Biochemist: What surface does this minibinder cover? Its target is an ABC transporter ATPase from Bacteroidota, possibly just one domain of it.

The target sequence is MGMYGMNPSSRMWFYGLTQPLSEAQSEELVQLMDEFVSQWKAHGAQLAAAYQWINHQFLFIAVDEGQQQATGCSIDKSVHLLQEFGAKHSVDFFNRMLVHAQTGEGFSSYSTATLKAAIAEGLVDENTPVMHTTAATLGEIGSGLIPLKESWAARFLYH

The starting binder is MSEEEREELLKELEEYFLKQMKEFQKQYFEEAKKGDLSAADYAEYYQRAQDEMLEEFLDLYDAIF

This is the structural model for those sequences.
């Protein structure tokens, strides 16, 4: 059960890694996320939640609050899960300053400085798809990718 | 400002904000270990705080560059 058919107003969080996980690490994460969303509750009631795990690298979590609203405590549990997994495997889900560009058959993840260098070298341009990392709802996420010129990082094309 | 100075400043700004985000994450996790999650202001606003830090970085970038 993925995000298909969820209300567009569903709240959404994006967590991206600098590099993909190994297959073993990815399987461990999927097991943890499957268990987490099946038990995820607010005010003692089950949340209508789903996740998507892409490229062994990108995690989308969504909650449809039509029947139950997520609370700070319930949101904290998802963050704690990712912090503990990250500490165990020496990876960081919480770098909000990464740009994940679709390049070739996969993705290249850039810091702001390396993005500017990649633009100058012609490796990415204004039309290069990047992960829509600042979407807050499923309705905002669209396909999950937006052109670089439409992202928060567009400023690096011109400055 | 020279191109070298601009590049160095951008790296310093990026490193500063990444450090702040990491320190906030660490404080949040330490508070969670105490078992008082319902009272922790960091917990209720964690995602919002990170987005505000990103926005602050971008505002400084726009002002400087």
């Amino acid at each position: 059960m993925g995000m298909y058919g969820m209300n567009p107003s569903s709240r959404m969080w994006f967590y991206g890694l600098t590099q993909p996980l190994s297959e073993a690490q990815s399987e461990e994460l999927v097991q943890l996320m499957d268990e987490f969303v099946s038990q995820w509750k607010a005010h003692g009631a089950q949340l209508a939640a789903a996740y998507q795990w892409i490229n062994h690298q990108f995690l989308f979590i969504a909650v449809d609050e039509g029947q139950q609203q997520a609370t700070g405590c319930s949101i904290d549990k998802s963050v704690h899960l990712l912090q503990e997994f990250g500490a165990k495997h020496s990876v960081d889900f919480f770098n909000r300053m990464l740009v994940h560009a679709q390049t070739g058959e996969g993705f290249s993840s850039y810091s702001t400085a390396t993005l500017k260098a990649a633009i100058a070298e012609g490796l990415v341009d204004e039309n290069t798809p990047v992960m829509h990392t600042t979407a807050a709802t499923l309705g905002e996420i669209g396909s999950g990718l937006i052109p670089l010129k439409e992202s928060w990082a567009a400023r690096f094309l011109y400055h | 400002m020279s191109e070298e100075e601009r590049e160095e400043l951008l790296k310093e700004l990026e490193e500063y904000f990444l450090k702040q985000m990491k320190e906030f994450q660490k404080q949040y996790f330490e508070e969670a270990k105490k078992g008082d999650l319902s009272a922790a202001d960091y917990a209720e606003y964690y995602q919002r705080a990170q987005d505000e830090m990103l926005e602050e970085f971008l505002d400084l970038y726009d002002a400087i560059f």

Structural biologist: The binder's first helix lies along target T112, M97, F94 and V79, and its second covers target W13, R96, W152 and R155, a mixture of nonpolar, polar and charged residues. All structures and outcomes here come from comparing computed predictions, not from measurements. Each trial mutates the reference, meaning the best binder so far.

Biochemist: What do A40L, A43P and Q47N do in the second helix?

Structural biologist: Together they are predicted to improve binding, and become the reference. Binder N47 keeps the glutamine's packing against target W13 and adds a hydrogen bond to target Y15. Binder L40 and P43 only graze the surface, so the new bond is a plausible contributor, though no mutation is isolated.

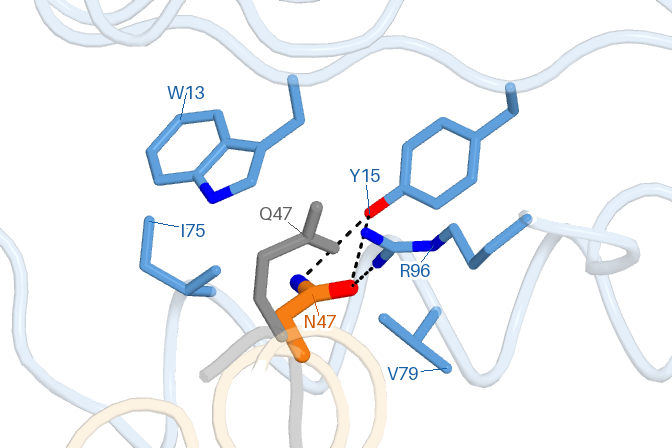
Q47N, with the old side chain gray, the new one orange, and target residues including W13, Y15 and R96 blue. Here and below, any dashes link polar atoms that lie close in one sampled model; the discussion ignores those that don't recur across predictions.

Biochemist: And P43F with Y46F?

Structural biologist: Computed binding goes up, and both are kept. Where proline hardly reached the target, binder F43 rests against target W13, Y15, I75 and V79, probably filling a hydrophobic patch. Binder F46 retains the tyrosine's contacts with target V79 and F94 without the hydroxyl.

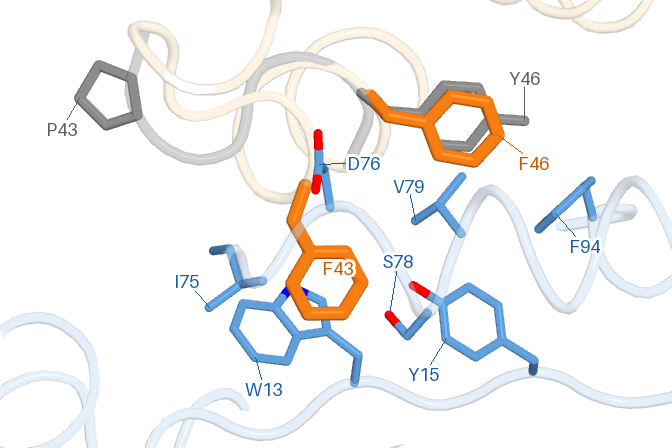
P43F and Y46F near target W13, Y15, I75, V79 and F94, with the old binder laid onto the new pose.

Biochemist: What about M21Y, in the first helix, with N47Q?

Structural biologist: That pair is predicted to impair binding severely. Binder Y21 keeps methionine's contact with target M97 and also reaches target R96. Binder Q47, however, loses the asparagine's hydrogen bonds to target Y15 and R96, suggesting that the longer side chain misplaces its amide.

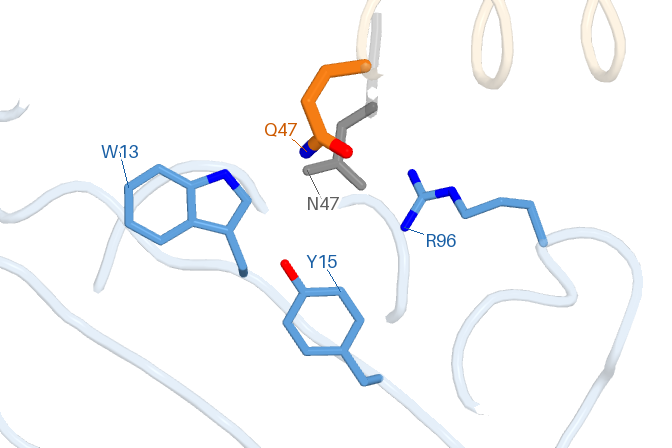
N47Q beside target W13, Y15 and R96.

Biochemist: Suppose N47Q comes with F17E instead?

Structural biologist: The design is less likely to bind, by the model. Binder Q47 again loses those hydrogen bonds. Binder E17 still touches target M97, but a carboxylate is probably a poorer partner for methionine than an aromatic ring.

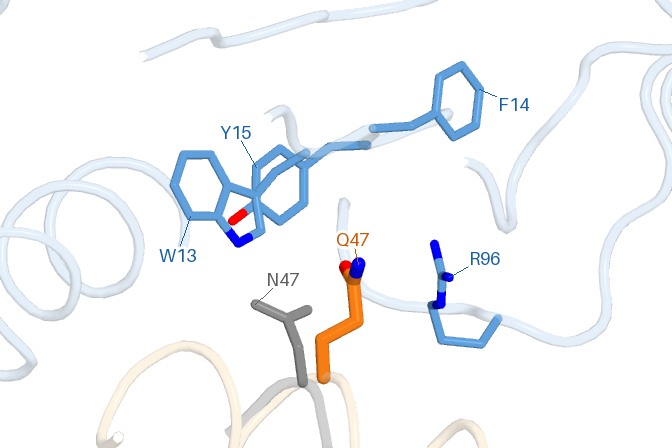
N47Q among target W13, F14, Y15 and R96.

Biochemist: How do L18I and F29D fare in the first helix?

Structural biologist: Computed binding goes down sharply. Binder F29 lay against target V79, H80, Q83 and F94, whereas aspartate offers only a hydrogen bond to that Q83. Binder residue 18 moves from target M97 to N95, and binder K22 loses its salt bridge to target D92. Either mutation could contribute.

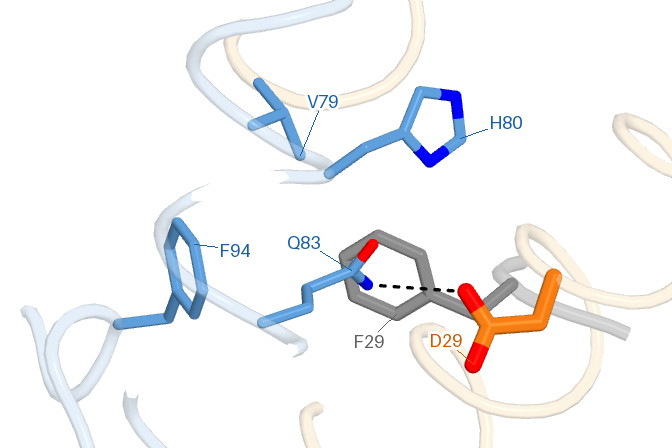
F29D with target V79, H80, Q83 and F94.

Biochemist: What happens with E14D and D62N?

Structural biologist: They are predicted to destabilize the complex greatly, and the binder can no longer be placed reliably. In the reference, binder E14 hydrogen-bonds to target T112 and the neighbouring backbone, while binder D62 forms a salt bridge with target R155. Shortening one acid and neutralizing the other may remove both anchors.

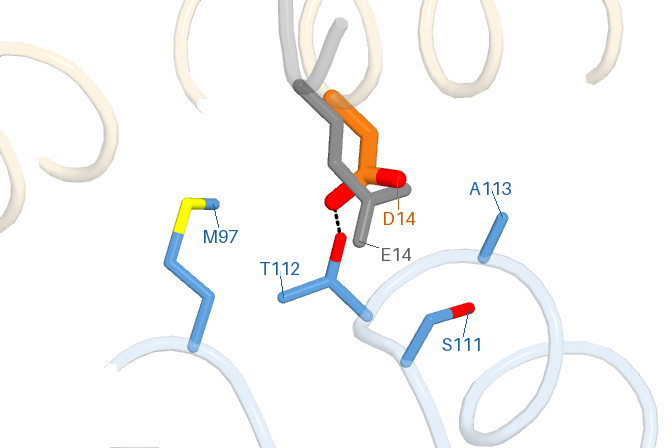
E14D near target M97, S111, T112 and A113.

Biochemist: And Q50Y, L54Y and L58D, along the second helix?

Structural biologist: This variant is far less likely to bind, by the model, and its position is also uncertain. Binder Q50 lay against target R96, and both leucines against target W152, with binder L58 also reaching target R155 and F156. Extra bulk or a partly buried charge might disrupt that fit.

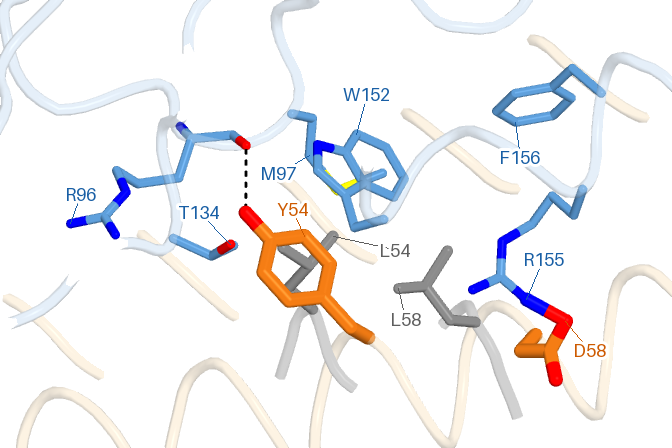
L54Y and L58D around target W152, R155 and F156.

Biochemist: What comes of L10T, N47Y and D51A?

Structural biologist: They are predicted to diminish binding greatly. Binder T10 lets go of target K116, and binder A51 cannot keep the salt bridge to target R96. Binder Y47 packs against target W13, Y15 and R96 and makes backbone hydrogen bonds, but loses the bond to Y15. The additions apparently do not cover the losses.

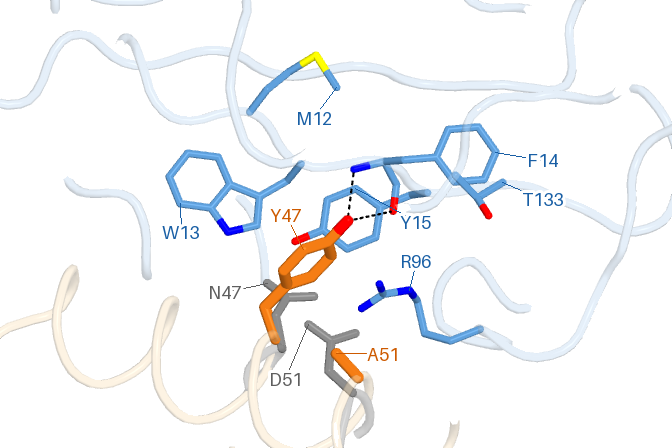
N47Y and D51A with target W13, F14, Y15 and R96.

Biochemist: How about F29E with Q50L?

Structural biologist: These are predicted to boost binding, giving a new reference. Binder L50 keeps the glutamine's contact with target R96 and adds target F94, a natural partner for leucine. Binder E29 retains only target H80 from the ring's contacts. So position 29 need not be aromatic, and losing the ring is not enough to explain the F29D trial.

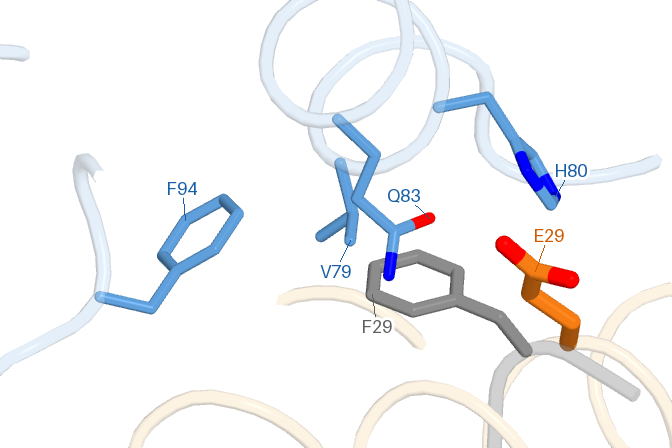
F29E beside target V79, H80, Q83 and F94.

Biochemist: What do K33D and D51W do?

Structural biologist: Computed binding goes down steeply, and the binder shifts. Binder W51 trades the salt bridge with target R96 for contact with target T134. Binder K33 only brushed target I75, while its replacement sits near target D76, where like charges may repel.

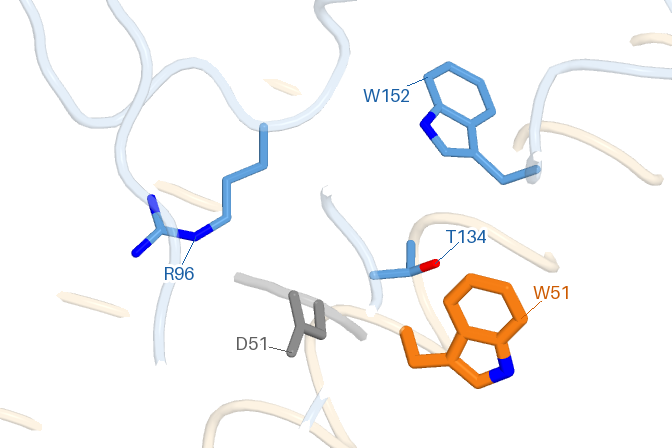
D51W near target R96, T134 and W152.

Biochemist: And A39G, in the loop, with L54N?

Structural biologist: They are predicted to impair binding. Binder G39 gives up alanine's packing on target D76. Binder N54 leaves target W152 for target M97 and R96, hydrogen-bonding to the latter's backbone. That bond may be a poor exchange for leucine against an aromatic ring.

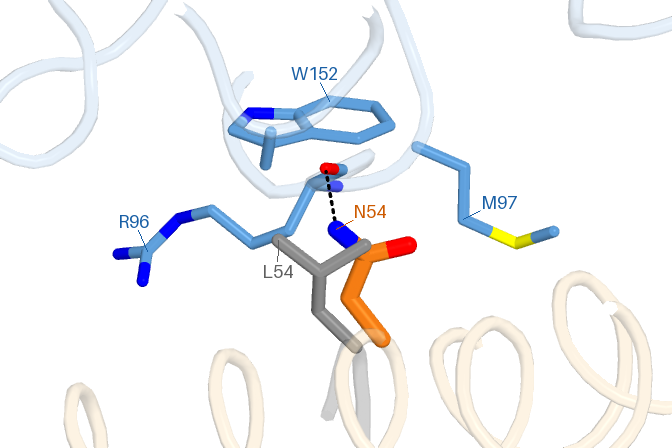
L54N with target R96, M97 and W152.

Biochemist: What about G35M and A39R, around that loop?

Structural biologist: The model makes this design less likely to bind. Binder M35 finds no lasting partner where glycine skimmed the target, and binder R39 touches target D76 less than alanine did. Binder Y28 also loses its hydrogen bond to that aspartate. Placing an opposite charge nearby does not guarantee a salt bridge.

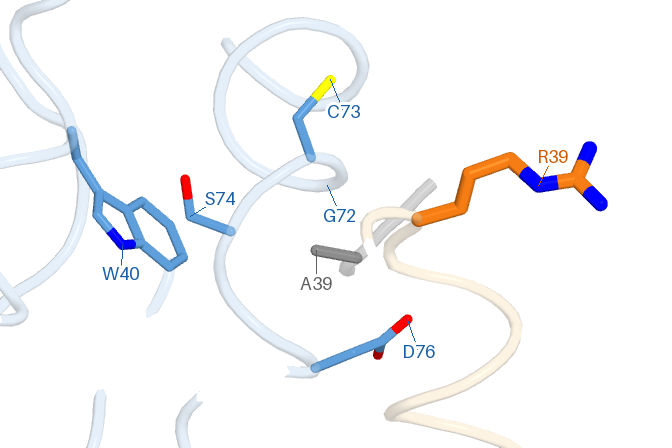
A39R near target W40, C73 and D76.

Biochemist: What if D51W comes with L50A?

Structural biologist: The pair is predicted to destabilize the complex considerably. Binder A50 no longer reaches target F94, and binder W51 lies against target R96, T133 and T134 without the salt bridge. Every trial replacing binder D51 fares much worse, which suggests that its charge matters, although other mutations always accompany the change.

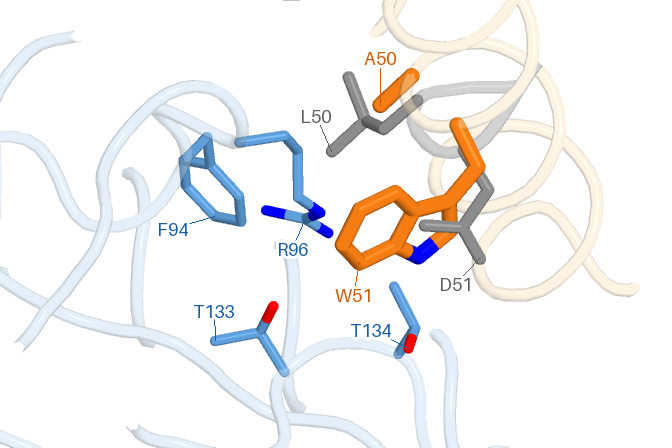
D51W and L50A among target F94, R96, T133 and T134.

Biochemist: How do A32F, K33D, G35V and F46W fare together?

Structural biologist: Computed binding goes down a long way. Binder positions 32, 33 and 35 lose their faint contacts around target I75. Binder W46 keeps target V79 and F94 and adds Q83, but binder Y28 loses its hold on target D76 and V79. The larger side chains may disturb their neighbours, though the contacts single out no cause.

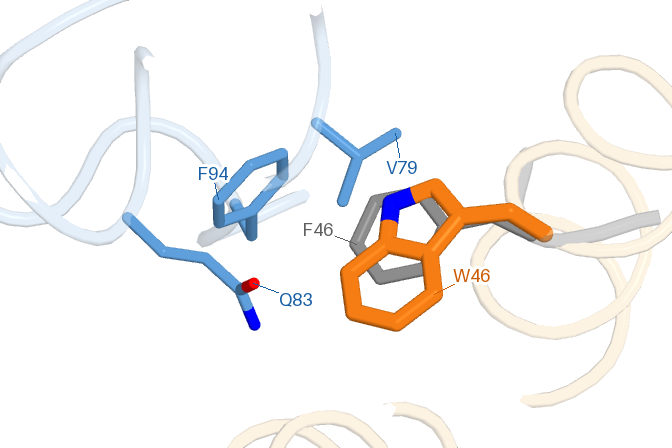
F46W beside target V79, Q83 and F94.

Biochemist: What about L40E and D62K, at opposite ends of the second helix?

Structural biologist: They are predicted to diminish binding drastically, leaving no reliable placement for the binder. In the reference, binder L40 nestles against target W40 and V63, a nonpolar spot that probably suits a carboxylate poorly. Binder D62 pairs with target R155, and lysine would put a like charge in place of that salt bridge. Either mutation could be responsible.

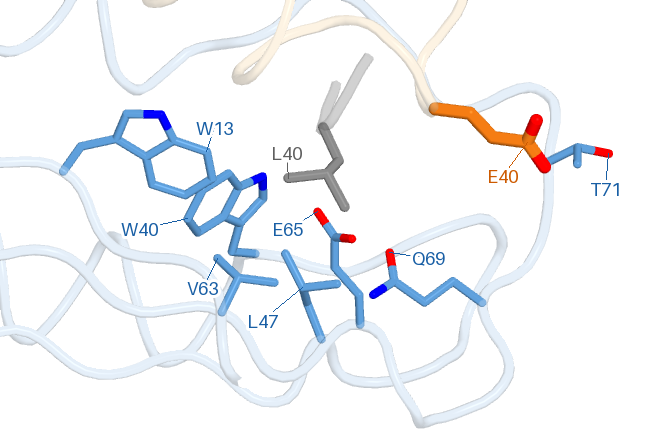
L40E near target W40, V63 and E65, with the variant laid onto the earlier design's pose.

Biochemist: And L18I, Y28W, A39G and Y42A?

Structural biologist: They are predicted to stabilize the complex, and all are kept. Binder A42 settles against target D76, which tyrosine scarcely touched, perhaps because a small residue allows a closer approach. Binder W28 keeps target V79 but loses the hydrogen bond to target D76. Binder I18 keeps target N95 but loses M97, and binder G39 loosens its contact with target D76. L18I and A39G also appear in losing trials, so their company seems to matter.

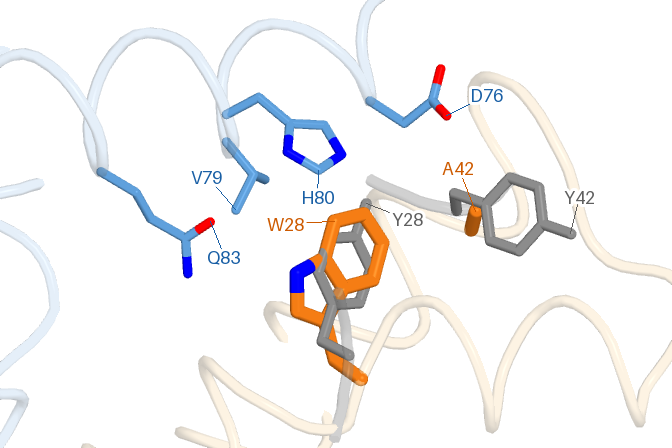
Y28W and Y42A with target D76, V79, H80 and Q83.

Biochemist: Which design is best overall?

Structural biologist: That last one, which has a confidently modelled interface and is far more likely to bind than the start, by the model. It carries L18I, Y28W, F29E, A39G, A40L, Y42A, A43F, Y46F, Q47N and Q50L.

Its sequence is MSEEEREELLKELEEYFIKQMKEFQKQWEEEAKKGDLSGLDAFEYFNRALDEMLEEFLDLYDAIF

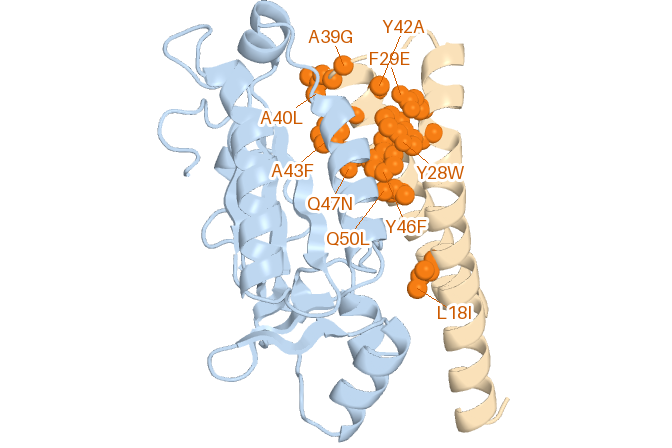
The whole final complex, with the target pale blue, the binder pale orange, and side chains that differ from the start as orange spheres.

Biochemist: So what does this target want from a binder?

Structural biologist: The predictions favor a hydrophobic stripe along the second helix. Binder L40, F43 and F46 cover the region of target W13, I75 and V79, binder L50 meets target F94, and binder L54 and L58 meet target W152. From the first helix, binder F17 and M21 cover target M97.

They also favor polar anchors of suitable length and charge: binder E14 at target T112, binder N47 at target Y15 and R96, and binder D51 and D62 at target R96 and R155, respectively. Small residues appear to suit binder positions 39 and 42.

Because the mutations come in groups, these preferences are inferences. The predictions argue against resizing those anchors or changing their charge, putting polar or charged residues into the hydrophobic stripe, adding bulk around the loop, or placing an acid at binder position 33 near target D76.